Side-chain recognition between a nanobody and a sponge death domain

Target, a death domain-containing protein from Amphimedon queenslandica: MASFGAISILYGRTLNIGDLDEVIALLERHNYSKASYNRLGLRLKISQNTLEKIKKDYREVDPCFTECLASWLRKADGVKKPTIGTLIAALRGIGENAVADGIDRERQ

Starting nanobody: EVQLQASGGGLVQAGGSLRLSCAASGSTGNILHLAWYRQSPGKERELVAKSIPRVIIYADSVKGRFTISNDAAKNTVDLQMNSLKPEDTAVYYCNAFYRVIVGGRLGFAYVWGQGTQVTVSS

Here is the predicted structure of the unmutated complex.
């Protein structure tokens, strides 16, 4: 009972922490490098203080990226409505246009 | 590919307990999460509990009463349901999200187990 396009279930709704692994999978499918997680987090409205704490606590890029997205999906720092649309806009804002375009095309 | 087999449903009185079990087989090393969903009559299927690395998520209506646990050696995910209420009556479904390689490209898929009925009588 496997279903292609299953990540498409993320589109069109408010996301939550239960969607973390699917959001990560979506970014990985479109070759997001993860090294820019700090800049992405700022565009997603995660505070610099939270991002600094994440770097101190986790050190390595992969777990820092994961915790950055987790913070966003938990609505840390007053984040109001995490959505794929917000993610696409943030990716474009940090110059990850190919990733944003890929995710945007998968929506359609 | 991954296959799921769910078991453990039944009839129980309010306040009682049940334990559901879901066994995964096949390409289980590629599983990213295991989860339990439920569907009550007249309602859409809803998440009950999800286990992903470093994160466990429960629906608000079951927090403190239900516990999801994994046994990696047996490739099972269990749902311990305590203090059951008539509102918990539903068909419960096990779910996995996993990596696949399709044509040399990274892909992802969901798989669903057969539903198991849980009925909580007052």
């Amino acid at each position: 009972m496997a279903s292609f396009g299953a990540i498409s279930i993320l589109y069109g709704r408010t996301l939550n922490i239960g969607d973390l692994d699917e959001v990560i999978a979506l970014l990985e499918r479109h070759n997001y490098s993860k090294a820019s997680y700090n800049r992405l987090g700022l565009r997603l409205k995660i505070s610099q203080n939270t991002l600094e704490k994440i770097k101190k606590d986790y050190r390595e890029v992969d777990p820092c990226f994961t915790e950055c997205l987790a913070s966003w999906l938990r609505k840390a720092d007053g984040v109001k409505k995490p959505t794929i649309g917000t993610l696409i806009a943030a990716l474009r804002g940090i110059g990850e246009n190919a990733v944003a375009d890929g995710i945007d095309r998968e929506r359609q | 590919e991954v296959q799921l087999q769910a078991s453990g449903g039944g009839l129980v009185q309010a306040g009682g307990s049940l334990r559901l079990s879901c066994a995964a087989s096949g390409s289980t090393g590629n599983i990213l999460h295991l989860a339990w969903y439920r569907q009550s009559p007249g309602k859409e299927r809803e998440l009950v509990a999800k286990s992903i690395p470093r994160v466990i998520i429960y629906a608000d209506s079951v927090k403190g009463r239900f516990t999801i646990s994994n046994d990696a050696a047996k490739n099972t995910v269990d749902l311990q349901m305590n203090s059951l209420k008539p509102e918990d009556t539903a068909v419960y479904y096990c779910n996995a999200f996993y990596r696949v390689i399709v044509g040399g490209r990274l892909g992802f898929a969901y798989v669903w187990g057969q539903g198991t009925q849980v009925t909580v009588s007052s």

The site centred on a helical stretch of the target from Ile17 to Arg29, where the acidic pair Asp21 and Glu22 lay among nonpolar residues. In the starting complex, the nanobody's His33 (CDR1) hydrogen-bonded to Asp21. Lys50, Ile52 and Ile57 of CDR2 covered the near end of that stretch, while Phe97, Val102, Phe108 and Tyr110 of CDR3 met its remainder and the target's N-terminal segment.

All structures and binding effects described here were inferred by computation, and none was measured. Residues are numbered sequentially along each chain, without an antibody numbering scheme. Every mutation was made in the nanobody, and each design was built on and compared with the best so far, called the current lead.

1. The CDR2 mutation p.Ile52Val left predicted affinity about unchanged. Isoleucine had rested against the target's Leu20 and Asp21, whereas valine, one carbon shorter, only grazed Gly18 and Asp21. The nanobody's His33 stopped packing against Asp21 but gained a hydrogen bond to the target's Glu22, which may have offset the looser fit. The starting sequence remained the current lead.

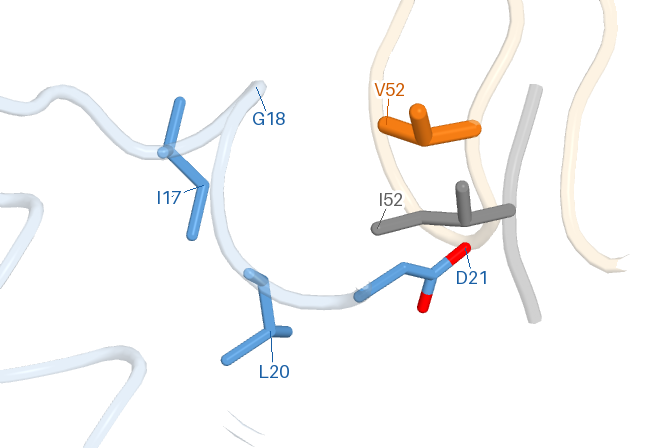
Position 52 in p.Ile52Val, with the old side chain in gray, the new one in orange, and target residues Ile17, Gly18, Leu20 and Asp21 in blue. Dashes in these pictures mark polar contacts in a single prediction; some don't hold up in repeat predictions, and the text doesn't count them.

2. Combining p.Leu106Glu and p.Tyr110Gly in CDR3 gave a design that ranked far worse. Leu106 had only brushed the target's Glu28 and Arg29. Tyr110 had been much more involved, pairing its backbone with the target's Ser3, lying against Ala6 and hydrogen-bonding to Glu22. No reliable complex emerged for the variant. Removal of the tyrosine side chain was a plausible cause, although the two mutations were not separated, and both were dropped.

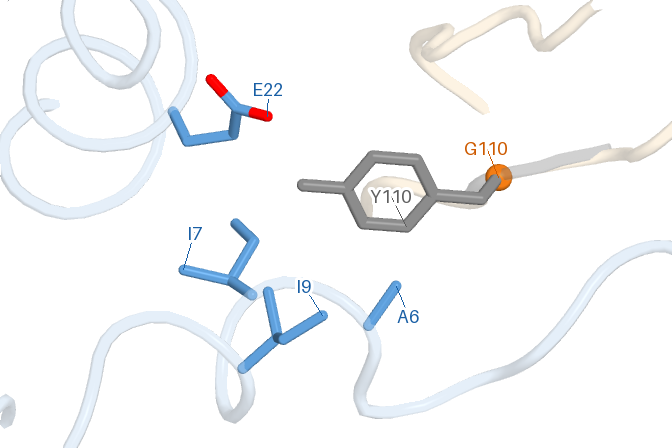
The p.Tyr110Gly mutation, overlaid on the earlier pose beside target residues Ala6, Ile7, Ile9 and Glu22.

3. With p.Ile52Gln, the nanobody was predicted to bind more tightly. Glutamine gave up isoleucine's contact with the target's Leu20, but stayed against Asp21 and added a hydrogen bond to it. An amide can donate a hydrogen bond to a carboxylate, as a hydrocarbon cannot, and this probably accounted for the gain. The design became the current lead.

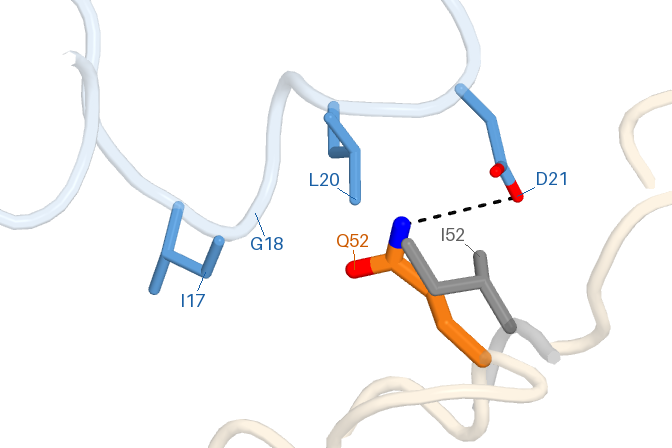
The p.Ile52Gln mutation beside target residues Ile17, Gly18, Leu20 and Asp21.

4. Predicted affinity decreased sharply with p.Tyr110Leu. In the current lead, this CDR3 tyrosine both lay against the target's Glu22 and hydrogen-bonded to it. Leucine offered nonpolar bulk without a ring or a hydroxyl, and the variant could not be placed on the target with confidence. Greasy bulk alone seemed insufficient here, and tyrosine was kept.

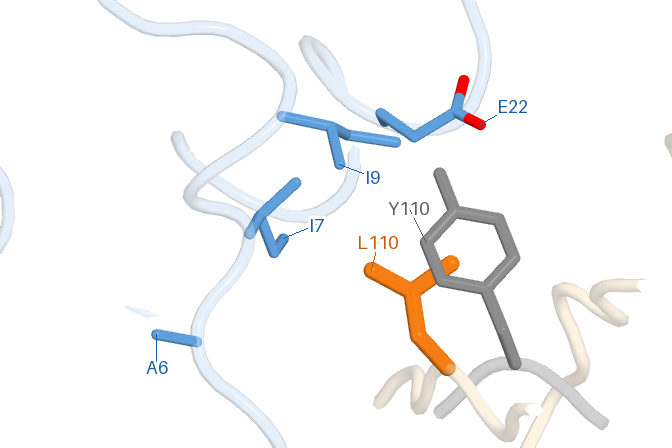
The p.Tyr110Leu mutation with target residues Ala6, Ile7, Ile9 and Glu22.

5. A design carrying p.Val55Phe in CDR2 and p.Tyr110Met in CDR3 was predicted to bind much more weakly. Val55 had touched the target's Ile17, and Tyr110 had engaged Glu22; the variant had no dependable binding geometry. Methionine, like leucine, could not supply the tyrosine's hydrogen bond. That alone might have explained the loss, so the effect of the larger side chain at position 55 remained unknown. Neither mutation was retained.

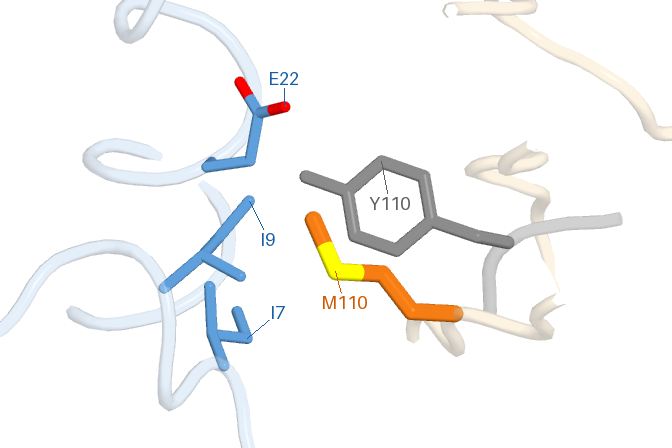
The p.Tyr110Met mutation near target residues Ile7, Ile9 and Glu22.

6. Together, the CDR3 mutations p.Phe97Tyr and p.Tyr98Arg were computed to be strongly unfavorable. Phe97 had sat in the middle of the site, across the target's Asp21, Glu22 and Ala25, while Tyr98 had made no lasting contact with the target. The modelled complex became too uncertain to interpret. Either mutation could have been responsible, one by disturbing the interface and the other by altering the loop, and both were discarded.

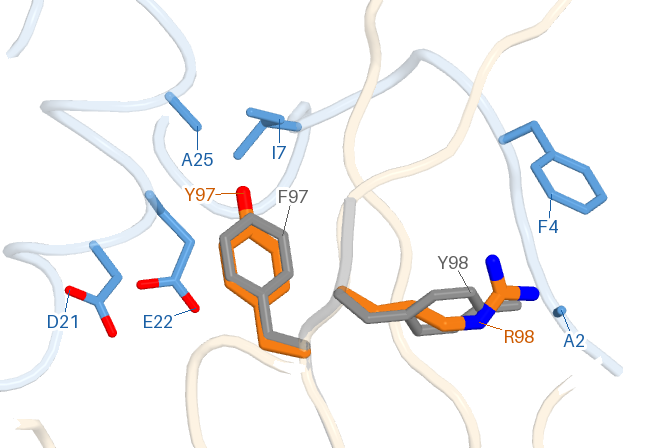
The p.Phe97Tyr and p.Tyr98Arg mutations, superimposed on the earlier pose with target residues Ala2, Phe4, Ile7, Asp21, Glu22 and Ala25.

7. Introducing p.Ile57Arg in CDR2 produced a design that ranked far worse. Isoleucine had lain against the target's Gly18, and with arginine no convincing pose was found. Because glycine has no side chain, a partner packs close to its backbone, and a long, charged residue may have been hard to accommodate there, even with acidic residues nearby. The current lead stood.

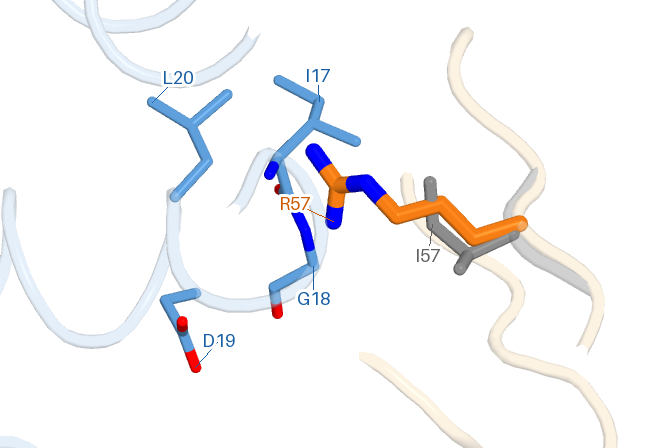
The p.Ile57Arg mutation, laid over the earlier pose near target residues Ile17, Gly18, Asp19 and Leu20.

8. On its own, p.Phe97Tyr was predicted to bind far worse. The phenylalanine's fit against the target's Asp21, Glu22 and Ala25 gave way to an unresolved binding mode. The added hydroxyl was therefore enough to produce a loss like that in design 6, perhaps because there was no room for it at the tip of the ring. Phenylalanine stayed.

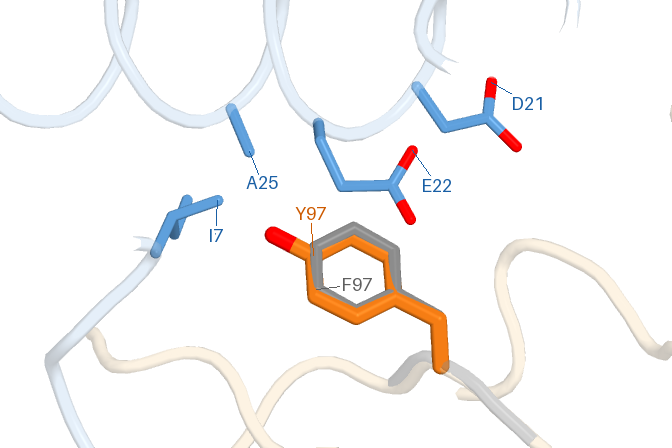
The p.Phe97Tyr mutation, placed on the earlier pose among target residues Ile7, Asp21, Glu22 and Ala25.

9. The mutation p.Tyr110Ile caused a large decrease in predicted affinity. Tyrosine's packing and hydrogen bond with the target's Glu22 were again replaced by a complex that could not be modelled reliably. Branched isoleucine did no more to preserve the pose than leucine or flexible methionine had, suggesting a need for the ring, the hydroxyl or both. It was not carried forward.

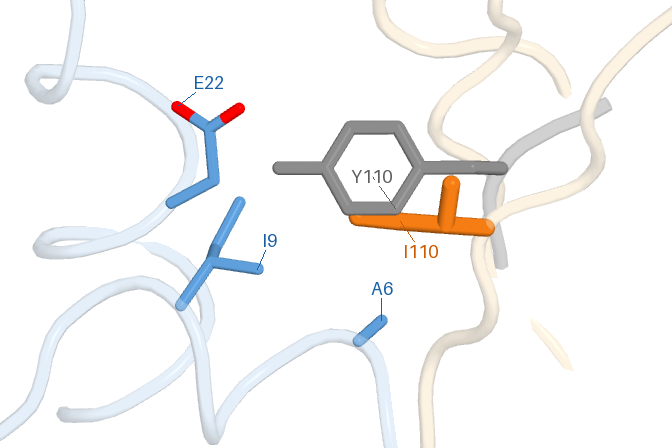
The p.Tyr110Ile mutation alongside target residues Ala6, Ile9 and Glu22.

10. Pairing p.Ile57Val in CDR2 with p.Gly107Asp in CDR3 increased predicted affinity. Valine only skimmed the target's Ile17 and Gly18, where isoleucine had packed against Gly18. Gly107 had lacked a stable contact, but aspartate formed a salt bridge with the target's Arg29. Elsewhere, the nanobody's Val102 settled against the target's Phe4 and Tyr110 regained its backbone bond to Ser3, while Gln52 lost its hydrogen bond to Asp21. The new charge pair was an attractive explanation, but neither mutation was tested alone. Both entered the current lead.

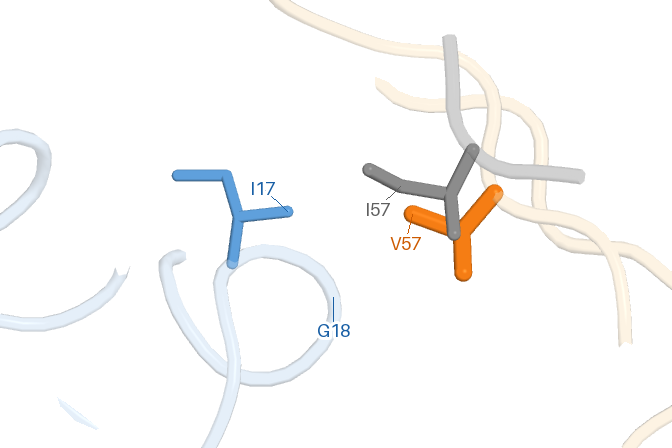
The p.Ile57Val mutation next to target residues Ile17 and Gly18.

11. The design with p.Ala109Ile in CDR3 ranked about level with the current lead. Alanine had packed against the target's Phe4, whereas isoleucine made only glancing contact with Ser3 and Ala6. The nanobody's Val100 and Val102 also left Phe4, and Tyr110 lost its backbone bond to Ser3. In CDR2, Gln52 gained a hydrogen bond to the backbone of the target's Ile17, and Arg54 met Leu20. These gains and losses apparently balanced, and alanine was kept.

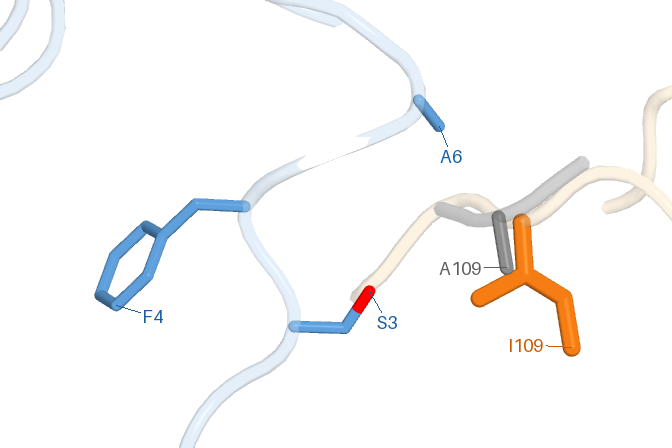
The p.Ala109Ile mutation with target residues Ser3, Phe4 and Ala6.

12. With p.Arg105Tyr and p.Tyr110Leu, both in CDR3, the nanobody was predicted to bind far more weakly. Position 105 had no persistent target contact before or after. This time the complex could be interpreted: Leu110 kept the backbone bond to the target's Ser3 and the packing on Ala6, but lost the contact with Ile9 and both the packing and the hydrogen bond with Glu22. The nanobody's Ala109 also left the target's Phe4, while Lys50 gained contact with Gly18. Although the mutations came together, the result agreed with design 4 in pointing to the tyrosine's engagement of Glu22. Both were rejected.

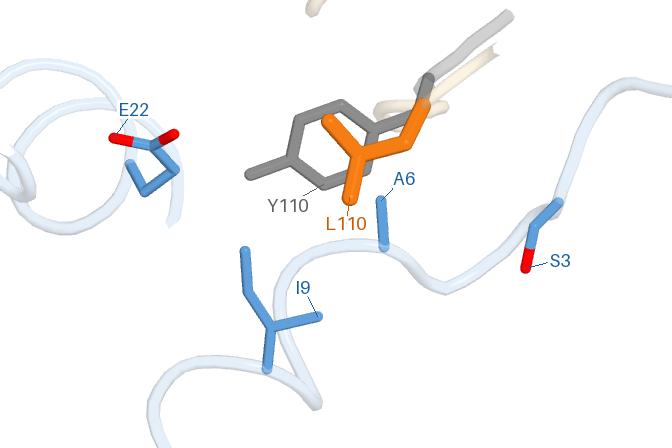
The p.Tyr110Leu mutation among target residues Ser3, Ala6, Ile9 and Glu22.

13. The adjacent CDR2 mutations p.Gln52Val and p.Pro53Val were computed to be favorable. Gln52, by then without its hydrogen bond, had rested on the target's Gly18 and Asp21; valine lay against Leu20 and Asp21. Pro53 had scarcely reached Asp21, whereas Val53 packed against the target's Thr66. The nanobody's Leu32 also came onto Asp21 and Ile24, although salt bridges from Lys50 to the target's Glu22 and from Arg54 to Glu67 were lost. Valine at position 52 had brought no gain in design 1, so the benefit may have depended on removing the proline and letting the loop resettle, or on other changes made since. The pair was adopted into the current lead.

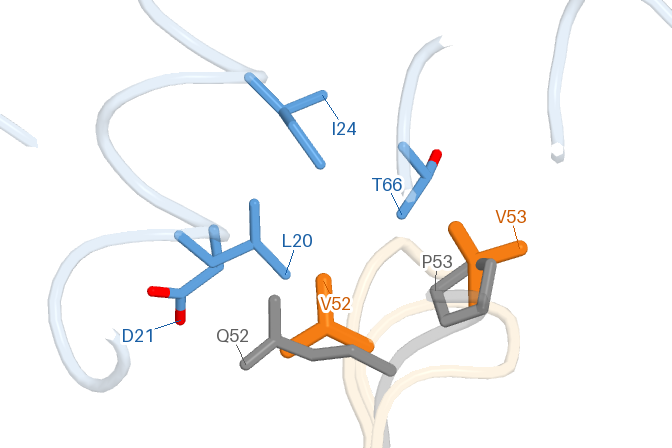
The p.Gln52Val and p.Pro53Val mutations, with the previous nanobody overlaid on the new pose, beside target residues Leu20, Asp21, Ile24 and Thr66.

14. After p.His33Ser in CDR1, the design was predicted to bind better. Serine, like histidine, touched the target's Asp21 and hydrogen-bonded to it. The nanobody's Lys50 shifted its packing from the target's Gly18 to Asp21, and Arg54 lost contact with the target's Tyr58. The unchanged contacts at position 33 did not explain the gain, though a smaller donor may have left more room for lysine beside the carboxylate. This design became the current lead.

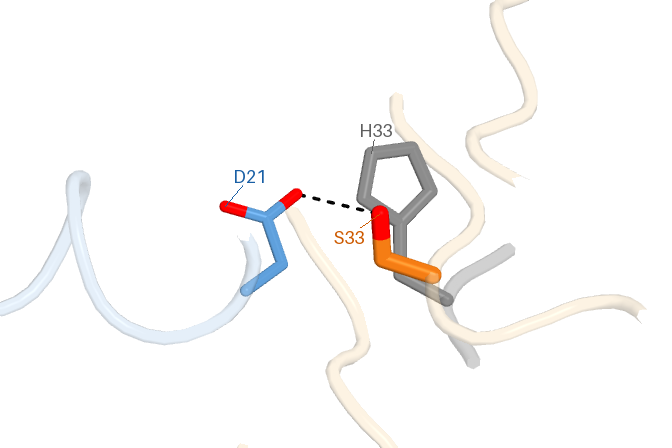
The p.His33Ser mutation facing the target's Asp21.

15. Predicted affinity decreased with the CDR3 mutation p.Phe108Arg. Phenylalanine had covered the target's Ala25 and Glu28. Arginine kept the Ala25 contact and formed a salt bridge with Glu22, but no longer packed on Glu28. The nanobody's Arg105 also came close to the like-charged Arg29 of the target, and Val55 left Ala70 as Val53 gained contact with Asp62 and Pro63. The salt bridge apparently did not repay the lost aromatic packing and possible repulsion, so phenylalanine was retained.

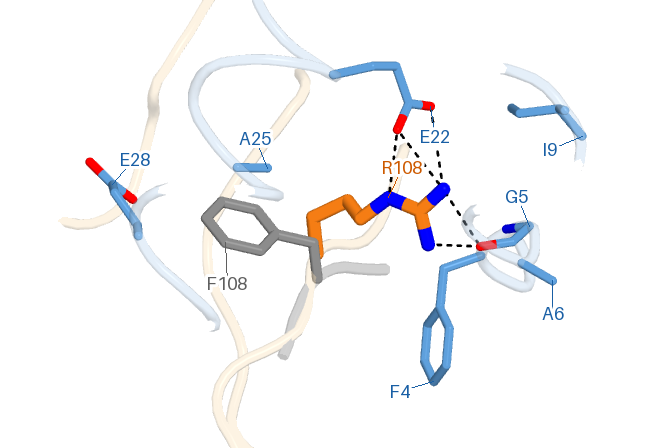
The p.Phe108Arg mutation with target residues including Phe4, Ile9, Glu22, Ala25 and Glu28.

16. The combination of p.Leu32Ile in CDR1 and p.Val55Gly in CDR2 ranked worse. Isoleucine kept leucine's contact with the target's Asp21 but not with Ile24, and glycine gave up valine's packing against Leu20 and Ala70. The nanobody shifted on the target: Ser33 lost its hydrogen bond to Asp21, and Lys50 moved its salt bridge from Asp21 to Glu22. Both mutations removed nonpolar contact, so either could have loosened the fit. Neither was kept.

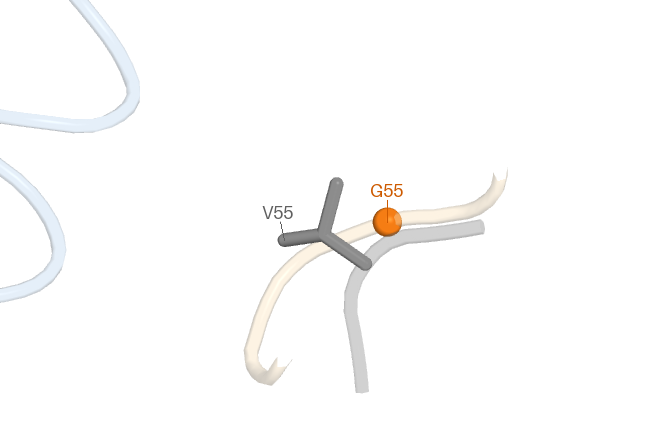
The p.Val55Gly mutation, with the previous nanobody overlaid on the new pose and no target residue near enough to be drawn.

17. Making p.Leu32Phe in CDR1 and p.Phe97His in CDR3 had little effect on predicted affinity. Phe32 covered the target's Asp21 and Ile24, as leucine had. His97 still lay against Asp21 and Glu22, losing Ala25 but adding a hydrogen bond to Asp21. The nanobody's Tyr110 also bonded to Asp21, while Ser33 ceased to, and Phe108 took over from Leu106 in packing on the target's Arg29. Polarity at position 97 was thus tolerated in this pairing, which suggested that tyrosine's difficulty had been its length. The current lead was unchanged.

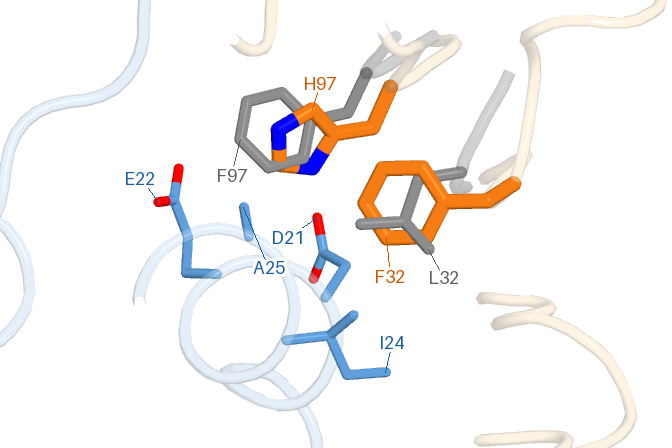
The p.Phe97His and p.Leu32Phe mutations around target residues Asp21, Glu22, Ile24 and Ala25.

The best sequence overall was design 14, which carried p.His33Ser, p.Ile52Val, p.Pro53Val, p.Ile57Val and p.Gly107Asp. It was predicted to bind far better than the starting nanobody, and its interface was modelled with confidence.

Final nanobody: EVQLQASGGGLVQAGGSLRLSCAASGSTGNILSLAWYRQSPGKERELVAKSVVRVIVYADSVKGRFTISNDAAKNTVDLQMNSLKPEDTAVYYCNAFYRVIVGGRLDFAYVWGQGTQVTVSS

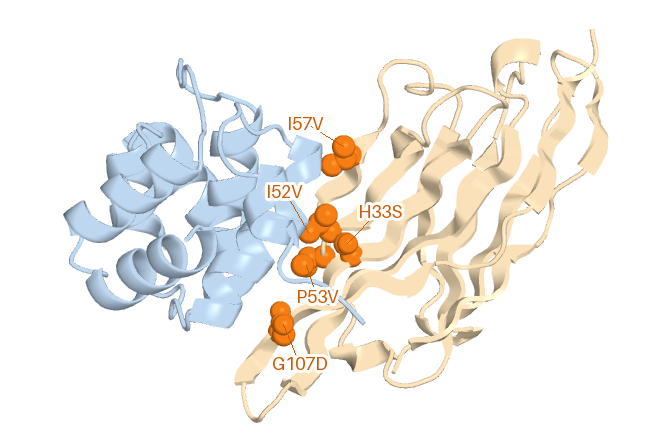
The whole final complex, with the target in pale blue, the nanobody in pale orange and the side chains that differ from the start as orange spheres.

The predictions favored a binder organized around the target's Asp21 and Glu22. Asp21 was served by a small hydrogen-bond donor, Ser33, and a positive charge, Lys50, with Leu32, Val52 and Phe97 packed around it. Glu22 was best met by the nanobody's Tyr110, which supplied both a ring and a hydrogen bond. Position 97 suited a compact ring, either phenylalanine or, alongside Phe32, histidine.

Around this centre, the favored side chains were largely nonpolar: Val52 and Val55 against the target's Leu20, Val57 against Ile17, Leu32 against Ile24, and Leu106 and Phe108 over Ala25, Glu28 and Arg29. A salt bridge from the nanobody's Arg99 to Glu28 and a hydrogen bond from the backbone of Ile56 to the target's Arg74 completed the rim. Val53 and Asp107 each arrived in a favorable pair, but neither was among the final model's main contacts, so their separate value remained uncertain.

The predictions argued against glycine or aliphatic residues at position 110, tyrosine at 97, and trimming the nonpolar contacts at 32 and 55 together. They also disfavored arginine at 57 and 108: although the site was acidic, positive charge was a poor exchange for close packing at those positions.